Researcher: Which surface of the target does this nanobody cover? The target is a DUF2188 domain-containing protein from Chitinophagaceae, possibly just one domain of it.

Target sequence: MRSAGRPPVSPVQLKNGFYIEVCDKGTKKGMKIWNATEKAMQDAARLYEGYKTVLILGEYKEGSFAKETGSRR

Starting nanobody: EVQLVESGGGLVEAGGSLRLSCVASGLTFSDYIMAWFRQVPGQEREFVSHISRSGSSTYYADSVKGRFTISRDNAKNAMYLQMNELKPDDTAVYYCAAIRLLPEGEGVYELLMFWGQGTQVTVSS

The two are predicted to dock like this:
Amino acid sequence: MRSAGRPPVSPVQLKNGFYIEVCDKGTKKGMKIWNATEKAMQDAARLYEGYKTVLILGEYKEGSFAKETGSRR
Amino acid sequence: EVQLVESGGGLVEAGGSLRLSCVASGLTFSDYIMAWFRQVPGQEREFVSHISRSGSSTYYADSVKGRFTISRDNAKNAMYLQMNELKPDDTAVYYCAAIRLLPEGEGVYELLMFWGQGTQVTVSS
């Protein structure tokens, strides 16, 4: 399971919205995928869950993630 | 205007075959990963298969591996799903999806996703 210990170097922060993190299986490098809605986030998760490691990060607002909503699939 | 139009669904006996098509317009087709999903009423959409932009990489849900083959023809803006050895459990509405990752920042992307209207596949026993 990938840890969230090393953030990007860029000072640009996440915009508000719904995120997943997607990594190749067996790697610790991932990408965050922004979605405007929770439904779009769930669709994005289903796209990758069969062949990548997917972590549902949930809603980001006011500078933080409010609650991680899921488990890996 | 982006449009994805599925065709080729229908009624088939178990053990039979169908070939689905998805024709795209209003986008640069070769920039998109293409996918098939399916949905039984009252259930969440289920991933079936996807194919890379060039067609060089394919992936399948475990339930369809060995029976389904995804392909694409970028010159015709079309994607296909060959479905062999169909089972009653394959009965669903099949949806075409077009997917692109748009950069939003370092390590952050937006997934742009368009959907077709679906085509019914019914497999009788």

Modeller: It covers a strand, target Met31 to Asn35, a helix carrying Asp43, Arg46, Leu47 and Tyr48, and nearby loop residues including Lys15 and Tyr51. The binder's CDR3 runs along the strand, while CDR2 and the framework meet the helix and Tyr51. Numbering is sequential along each chain, without an antibody scheme. All structures and binding outcomes here are predictions, with no measured affinities behind them. Each design is compared with its parent, the best so far.

Researcher: What does binder Leu111 to Pro, in CDR3, do?

Modeller: That design is expected to be a much weaker binder. Leu111 rests against target Ile33 and Tyr48, between strand and helix, whereas the proline design has no reliable pose. Proline is short and lacks a backbone NH, so it probably suits neither that space nor the neighbouring strand.

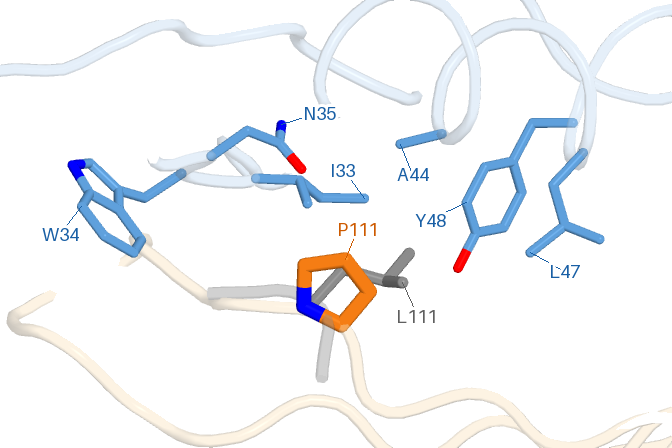
Binder Leu111 to Pro, with the old side chain gray, the new one orange and target residues, including Ile33 and Tyr48, blue. Throughout, dashed lines are the polar contacts of just the one model drawn; the discussion ignores those that don't recur across predictions.

Researcher: And His50 to Phe, in CDR2?

Modeller: Predicted binding is about the same, so the parent stays. His50 lies against target Tyr51 and hydrogen-bonds to it. Phenylalanine gives up the bond but touches both Tyr51 and Leu47, which may compensate.

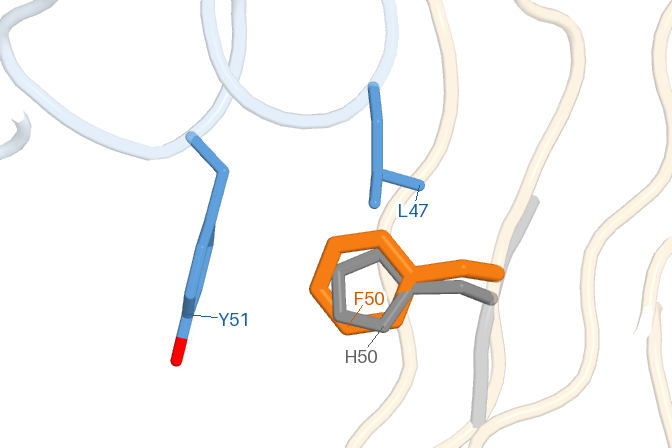
Binder His50 to Phe, beside target Leu47 and Tyr51.

Researcher: What about Tyr59 to His in CDR2, with Val108 to Lys in CDR3?

Modeller: The pair is expected to make a weaker binder. In the parent, Tyr59 meets target Tyr51 and Val108 meets target Leu14. The new design cannot be placed with confidence, so neither its contacts nor the responsible substitution can be identified.

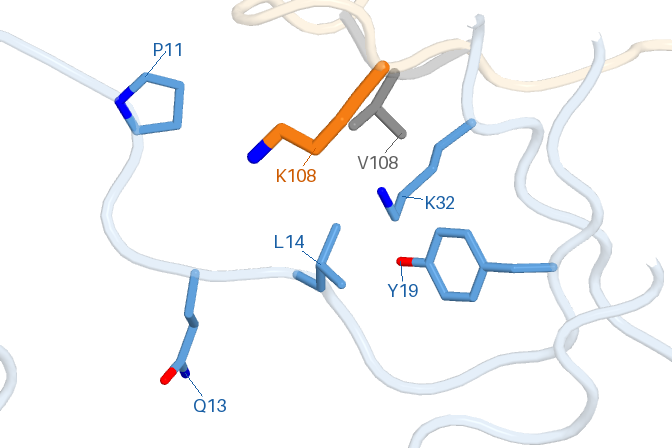
Binder Val108 to Lys, near target Leu14, Tyr19 and Lys32.

Researcher: How does Leu111 to Val fare?

Modeller: A weaker binder is expected. Valine keeps target Ile33 and gains a backbone hydrogen bond with Trp34, but no longer reaches Tyr48. Elsewhere, binder Phe47 and His50 make new helix contacts, while binder Glu44 loses its salt bridge to target Arg46 and His50 its bond to Tyr51. The shorter side chain may be changing how the binder sits.

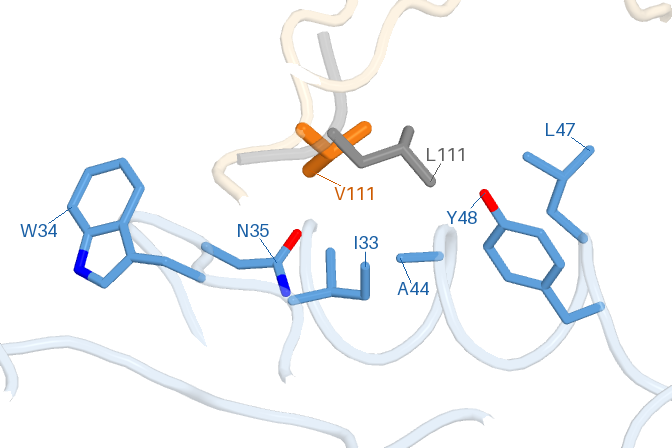
Binder Leu111 to Val, among target Ile33, Trp34 and Tyr48.

Researcher: Suppose Glu104 to Leu comes with Tyr109 to Leu, both in CDR3.

Modeller: This design is expected to be a stronger binder and becomes the parent. Position 104 trades a salt bridge with target Lys15 for packing against Trp34. Leu109, like the tyrosine, touches Met31 and hydrogen-bonds through its backbone to Lys32 and Trp34. Covering a tryptophan may be worth more than an exposed charge pair, but the substitutions arrive together and other contacts shift, so neither can take the credit.

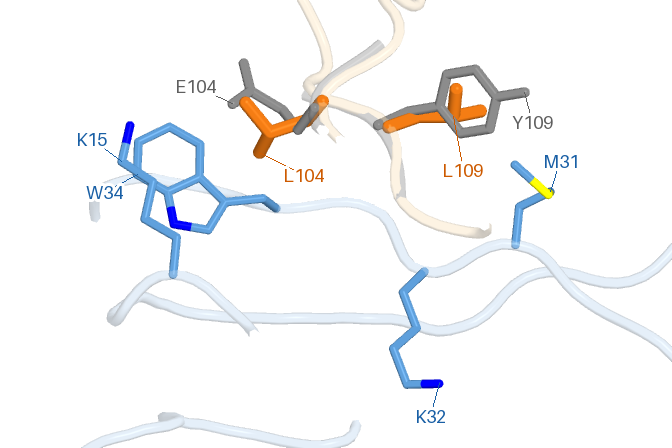
Binder Glu104 to Leu and Tyr109 to Leu, with target Lys15, Met31, Lys32 and Trp34.

Researcher: What follows from Glu106 to Gln plus Val108 to Leu, in the same loop?

Modeller: We expect a much weaker binder. In this parent, Glu106 only grazes target Val12, and Val108 leans on target Lys32. No dependable pose emerges after these chemically mild changes, and their effects cannot be separated.

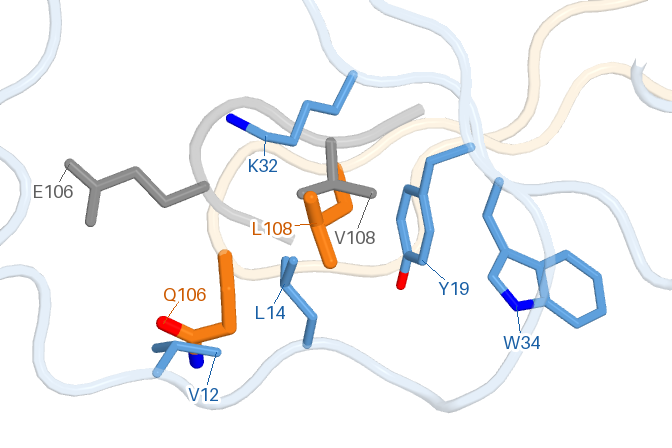
Binder Glu106 to Gln and Val108 to Leu, near target Val12, Leu14 and Lys32.

Researcher: And Gly107 to Asp, between those positions?

Modeller: Expected binding hardly changes, and the parent is retained. Aspartate preserves glycine's backbone hydrogen bond with target Lys32, adding contact with Met31 and a salt bridge to Lys29. An exposed salt bridge may barely repay the cost of taking its charges away from water.

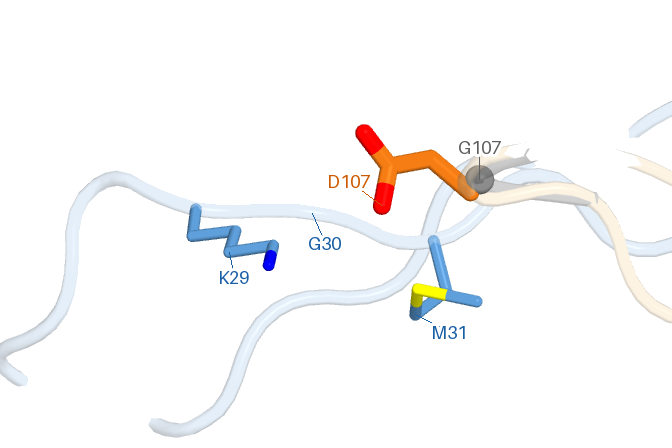
Binder Gly107 to Asp, beside target Lys29, Gly30 and Met31.

Researcher: What does Glu106 to Leu do?

Modeller: It is expected to give a weaker binder. Glutamate brushes target Val12, and leucine merely brushes Gln13, so the contacts explain little. A hydrophobic side chain may be poorly suited to a spot with so little to cover.

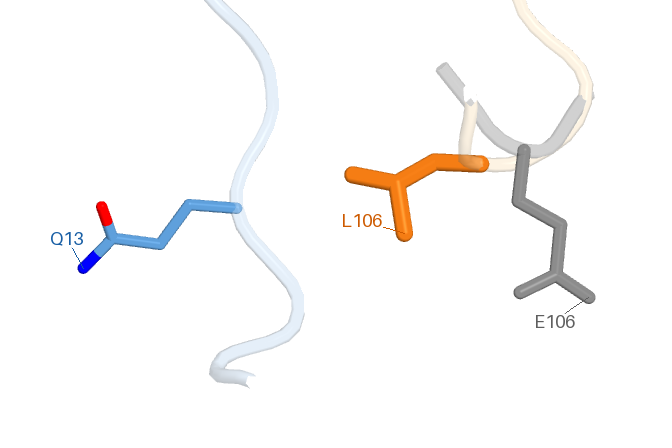
Binder Glu106 to Leu, near target Gln13.

Researcher: How about Ile99 to Leu, early in CDR3?

Modeller: This too is expected to be a weaker binder. Both isomers sit against target Leu47, so no lost contact accounts for it. Isoleucine branches closer to the backbone, which might fit better or steady the loop.

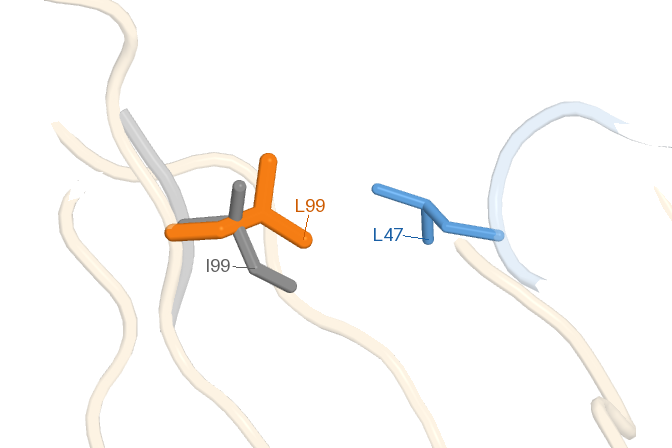
Binder Ile99 to Leu, beside target Leu47.

Researcher: What happens with His50 to Leu?

Modeller: The prediction is a much weaker binder. Leucine touches target Leu47 and Tyr51, as histidine does in this parent. Elsewhere, binder Leu101 loses target Ile33, although other packing appears. Since phenylalanine is tolerated, I infer that a flat ring suits the place beside Tyr51 better than a branched chain.

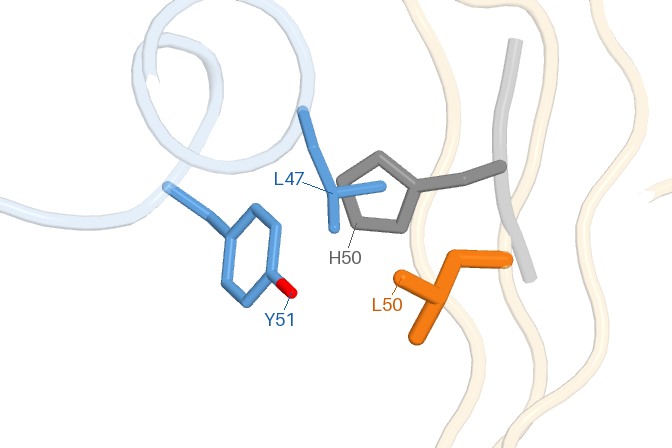
Binder His50 to Leu, with target Leu47 and Tyr51.

Researcher: And Glu110 to Ile, in CDR3?

Modeller: That is expected to be a far weaker binder. Either side chain lies against target Trp34, leaving the drop unexplained by contacts. Glutamate may suit a partly exposed site by laying its methylenes on the ring while its charge stays in water.

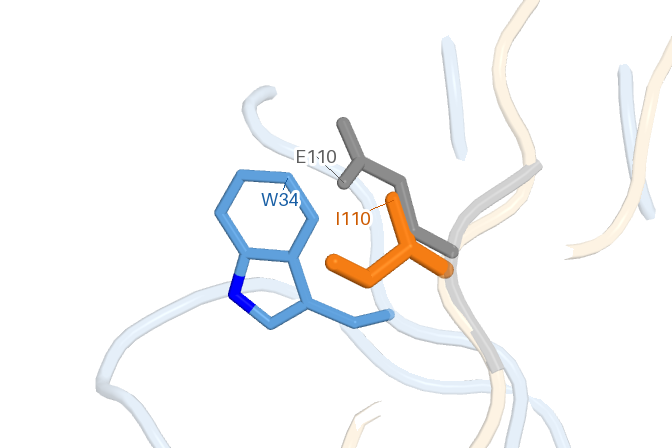
Binder Glu110 to Ile, beside target Trp34.

Researcher: What comes of Val108 to Asn?

Modeller: A much weaker binder is predicted. Asparagine still meets target Lys32, but binder Gly107 loses its backbone hydrogen bond to that residue, and His50 loses target Leu47. Gains elsewhere, including a salt bridge from binder Glu110 to target Lys15, do not make up for it. Valine favors an extended backbone and may help keep CDR3 aligned with the strand.

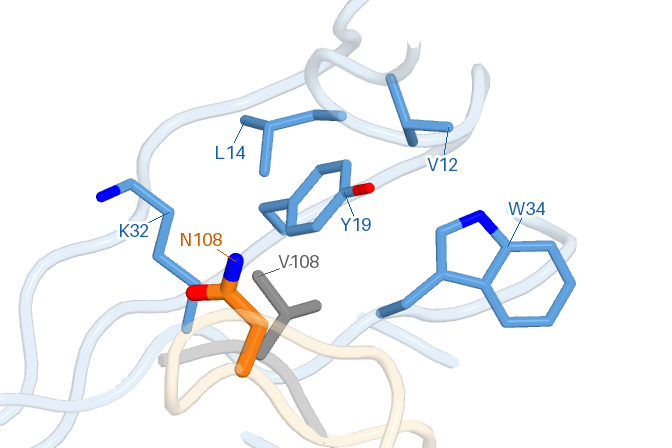
Binder Val108 to Asn, near target Leu14, Tyr19 and Lys32.

Researcher: Where does Leu111 to Met lead?

Modeller: To a design expected to be a stronger binder, which takes over as parent. Leu111 here touches target Ile33 and Ala44. Methionine keeps those, reaches Tyr48 and adds a backbone hydrogen bond with Trp34, while binder Phe37 and Glu44 regain packing on the helix. Valine also makes that bond, so the likelier advantage is a long, flexible side chain spanning strand and helix.

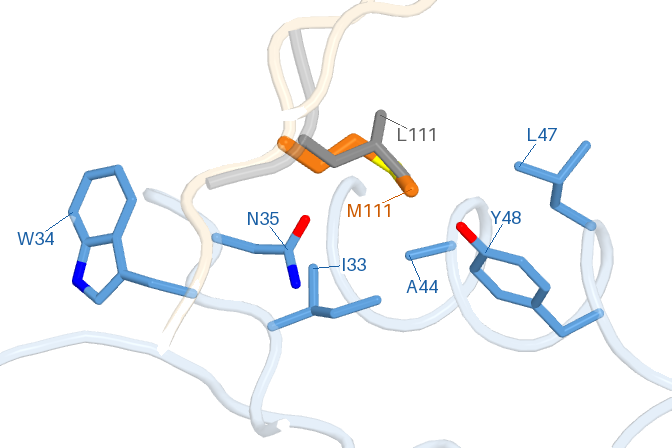
Binder Leu111 to Met, among target Ile33, Trp34, Ala44 and Tyr48.

Researcher: What about the binder's own Ile33 to Ser, in CDR1?

Modeller: It is expected to be a stronger binder and is carried forward. Neither residue makes lasting contact with the target, and binder Arg45 loses a salt bridge to target Asp43, so contacts do not explain the gain. An indirect effect on the binder's loops is possible.

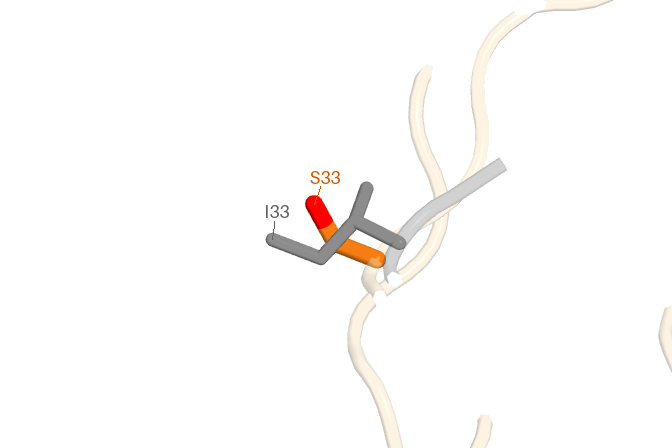
Binder Ile33 to Ser, with no target residue near enough to draw.

Researcher: How does Gly107 to Asp behave in this parent?

Modeller: Predicted binding is essentially level, so glycine stays. Aspartate keeps the backbone bond with target Lys32 and touches Met31, now without the Lys29 salt bridge. The similar outcome suggests that bridge matters little.

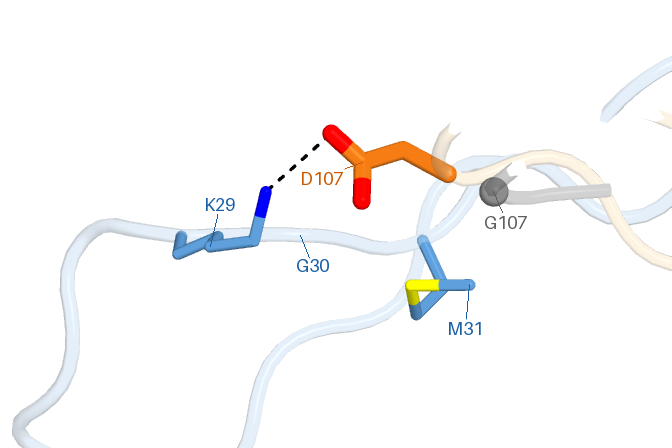
Binder Gly107 to Asp, near target Lys29, Gly30 and Met31.

Researcher: And Val108 to Trp?

Modeller: The design is expected to be a much weaker binder. Valine touches target Lys32, while tryptophan also reaches Leu14, Tyr19 and Leu57. Wider contact need not mean a better fit, and the bulky ring may strain the loop's position along the strand.

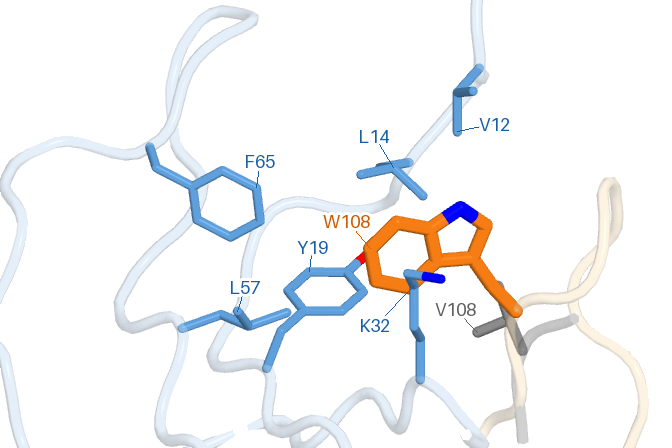
Binder Val108 to Trp, among target Leu14, Tyr19, Lys32 and Leu57.

Researcher: What does Gly107 to Ser do?

Modeller: It leaves expected binding about unchanged and is not kept. Like aspartate, serine adds contact with target Met31 and retains the backbone bond to Lys32. This position seems to contribute mainly through its backbone.

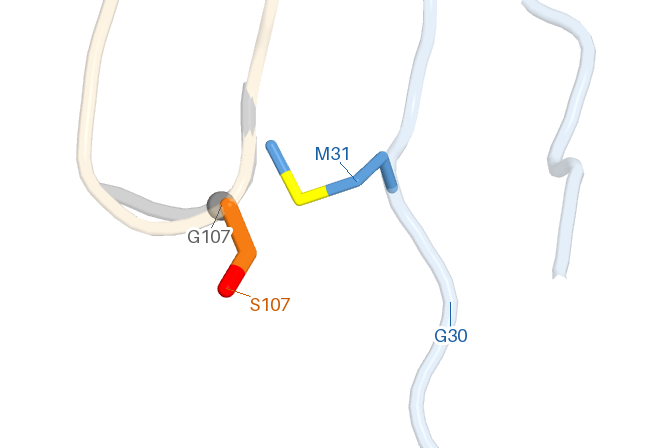
Binder Gly107 to Ser, beside target Gly30 and Met31.

Researcher: How do Glu106 to Asp and Leu109 to Thr fare together?

Modeller: They are expected to yield a weaker binder. Aspartate loses the faint touch on target Val12, while threonine retains Met31 and the backbone bonds to Lys32 and Trp34. Binder Met111 picks up target Leu47 but loses its bond to Trp34, and binder Leu101 and Leu104 lose target Ile33 and Trp34, respectively. CDR3 seems to loosen, and either substitution could be the cause.

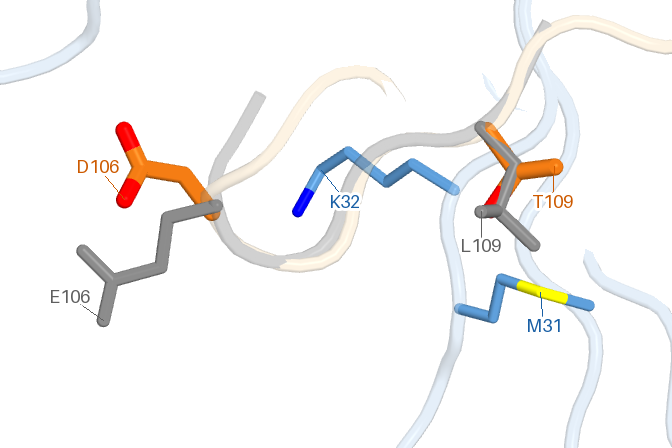
Binder Glu106 to Asp and Leu109 to Thr, with target Met31 and Lys32.

Researcher: And Leu101 to Met with Val108 to His, both in CDR3?

Modeller: A far weaker binder is expected. Methionine keeps leucine's contact with target Ile33, and histidine adds Leu14 to valine's contact with Lys32. The other results at 108 make histidine the suspect, though this pair cannot establish that.

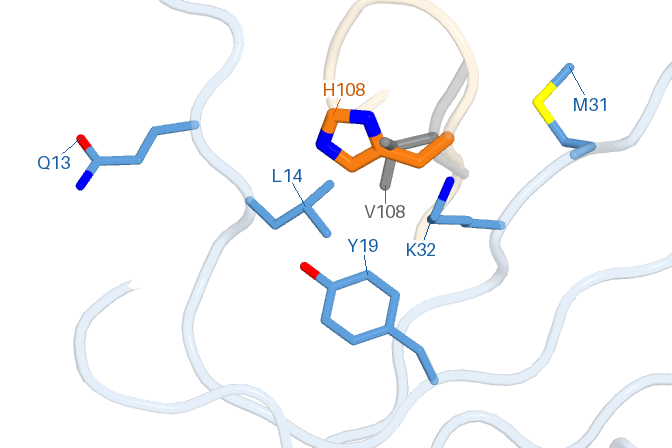
Binder Val108 to His, near target Leu14, Tyr19 and Lys32.

Researcher: Which design is best overall?

Modeller: The one carrying Ile33 to Ser, Glu104 to Leu, Tyr109 to Leu and Leu111 to Met. It is expected to be a much stronger binder than the start, although its modelled interface is only moderately confident and leaves binder Arg45 near the like charge of target Lys39.

Final nanobody: EVQLVESGGGLVEAGGSLRLSCVASGLTFSDYSMAWFRQVPGQEREFVSHISRSGSSTYYADSVKGRFTISRDNAKNAMYLQMNELKPDDTAVYYCAAIRLLPLGEGVLEMLMFWGQGTQVTVSS

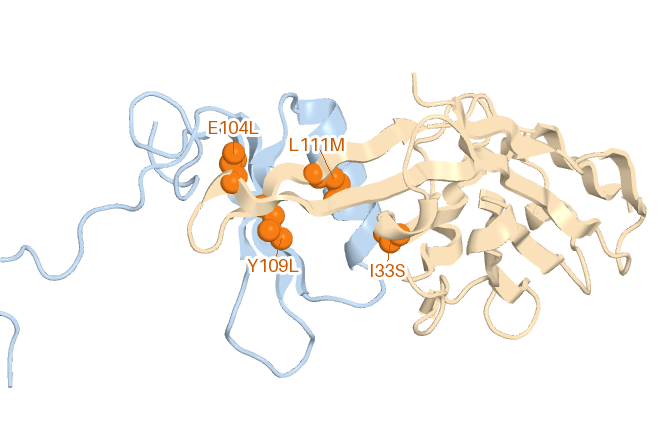
The whole final complex, with the target pale blue, the binder pale orange and side chains that differ from the start as orange spheres.

Researcher: What does this target want from a binder?

Modeller: The predictions favor a CDR3 that pairs with the target strand, with binder positions 107, 109 and 111 making backbone hydrogen bonds to Lys32 and Trp34. They favor long, flexible methionine at 111 against target Ile33, Ala44 and Tyr48, compact valine at 108, and glutamate at 110 beside Trp34. Leucines at 104 and 109, favored as a pair, cover Trp34 and Met31, while 107 accepts glycine, serine or aspartate.

Around target Leu47 and Tyr51, they favor isoleucine at binder 99 and a ring, histidine or phenylalanine, at 50. Binder Tyr59 also meets Tyr51, and framework Phe37, Glu44, Phe47 and Trp115 line the helix. Away from the interface, serine is preferred to isoleucine at binder 33.

They argue against proline or valine at 111, asparagine or bulky tryptophan at 108, leucine at 50, 99 or 106, and isoleucine at 110. Extra contacts or salt bridges alone are a poor guide to predicted binding on this surface.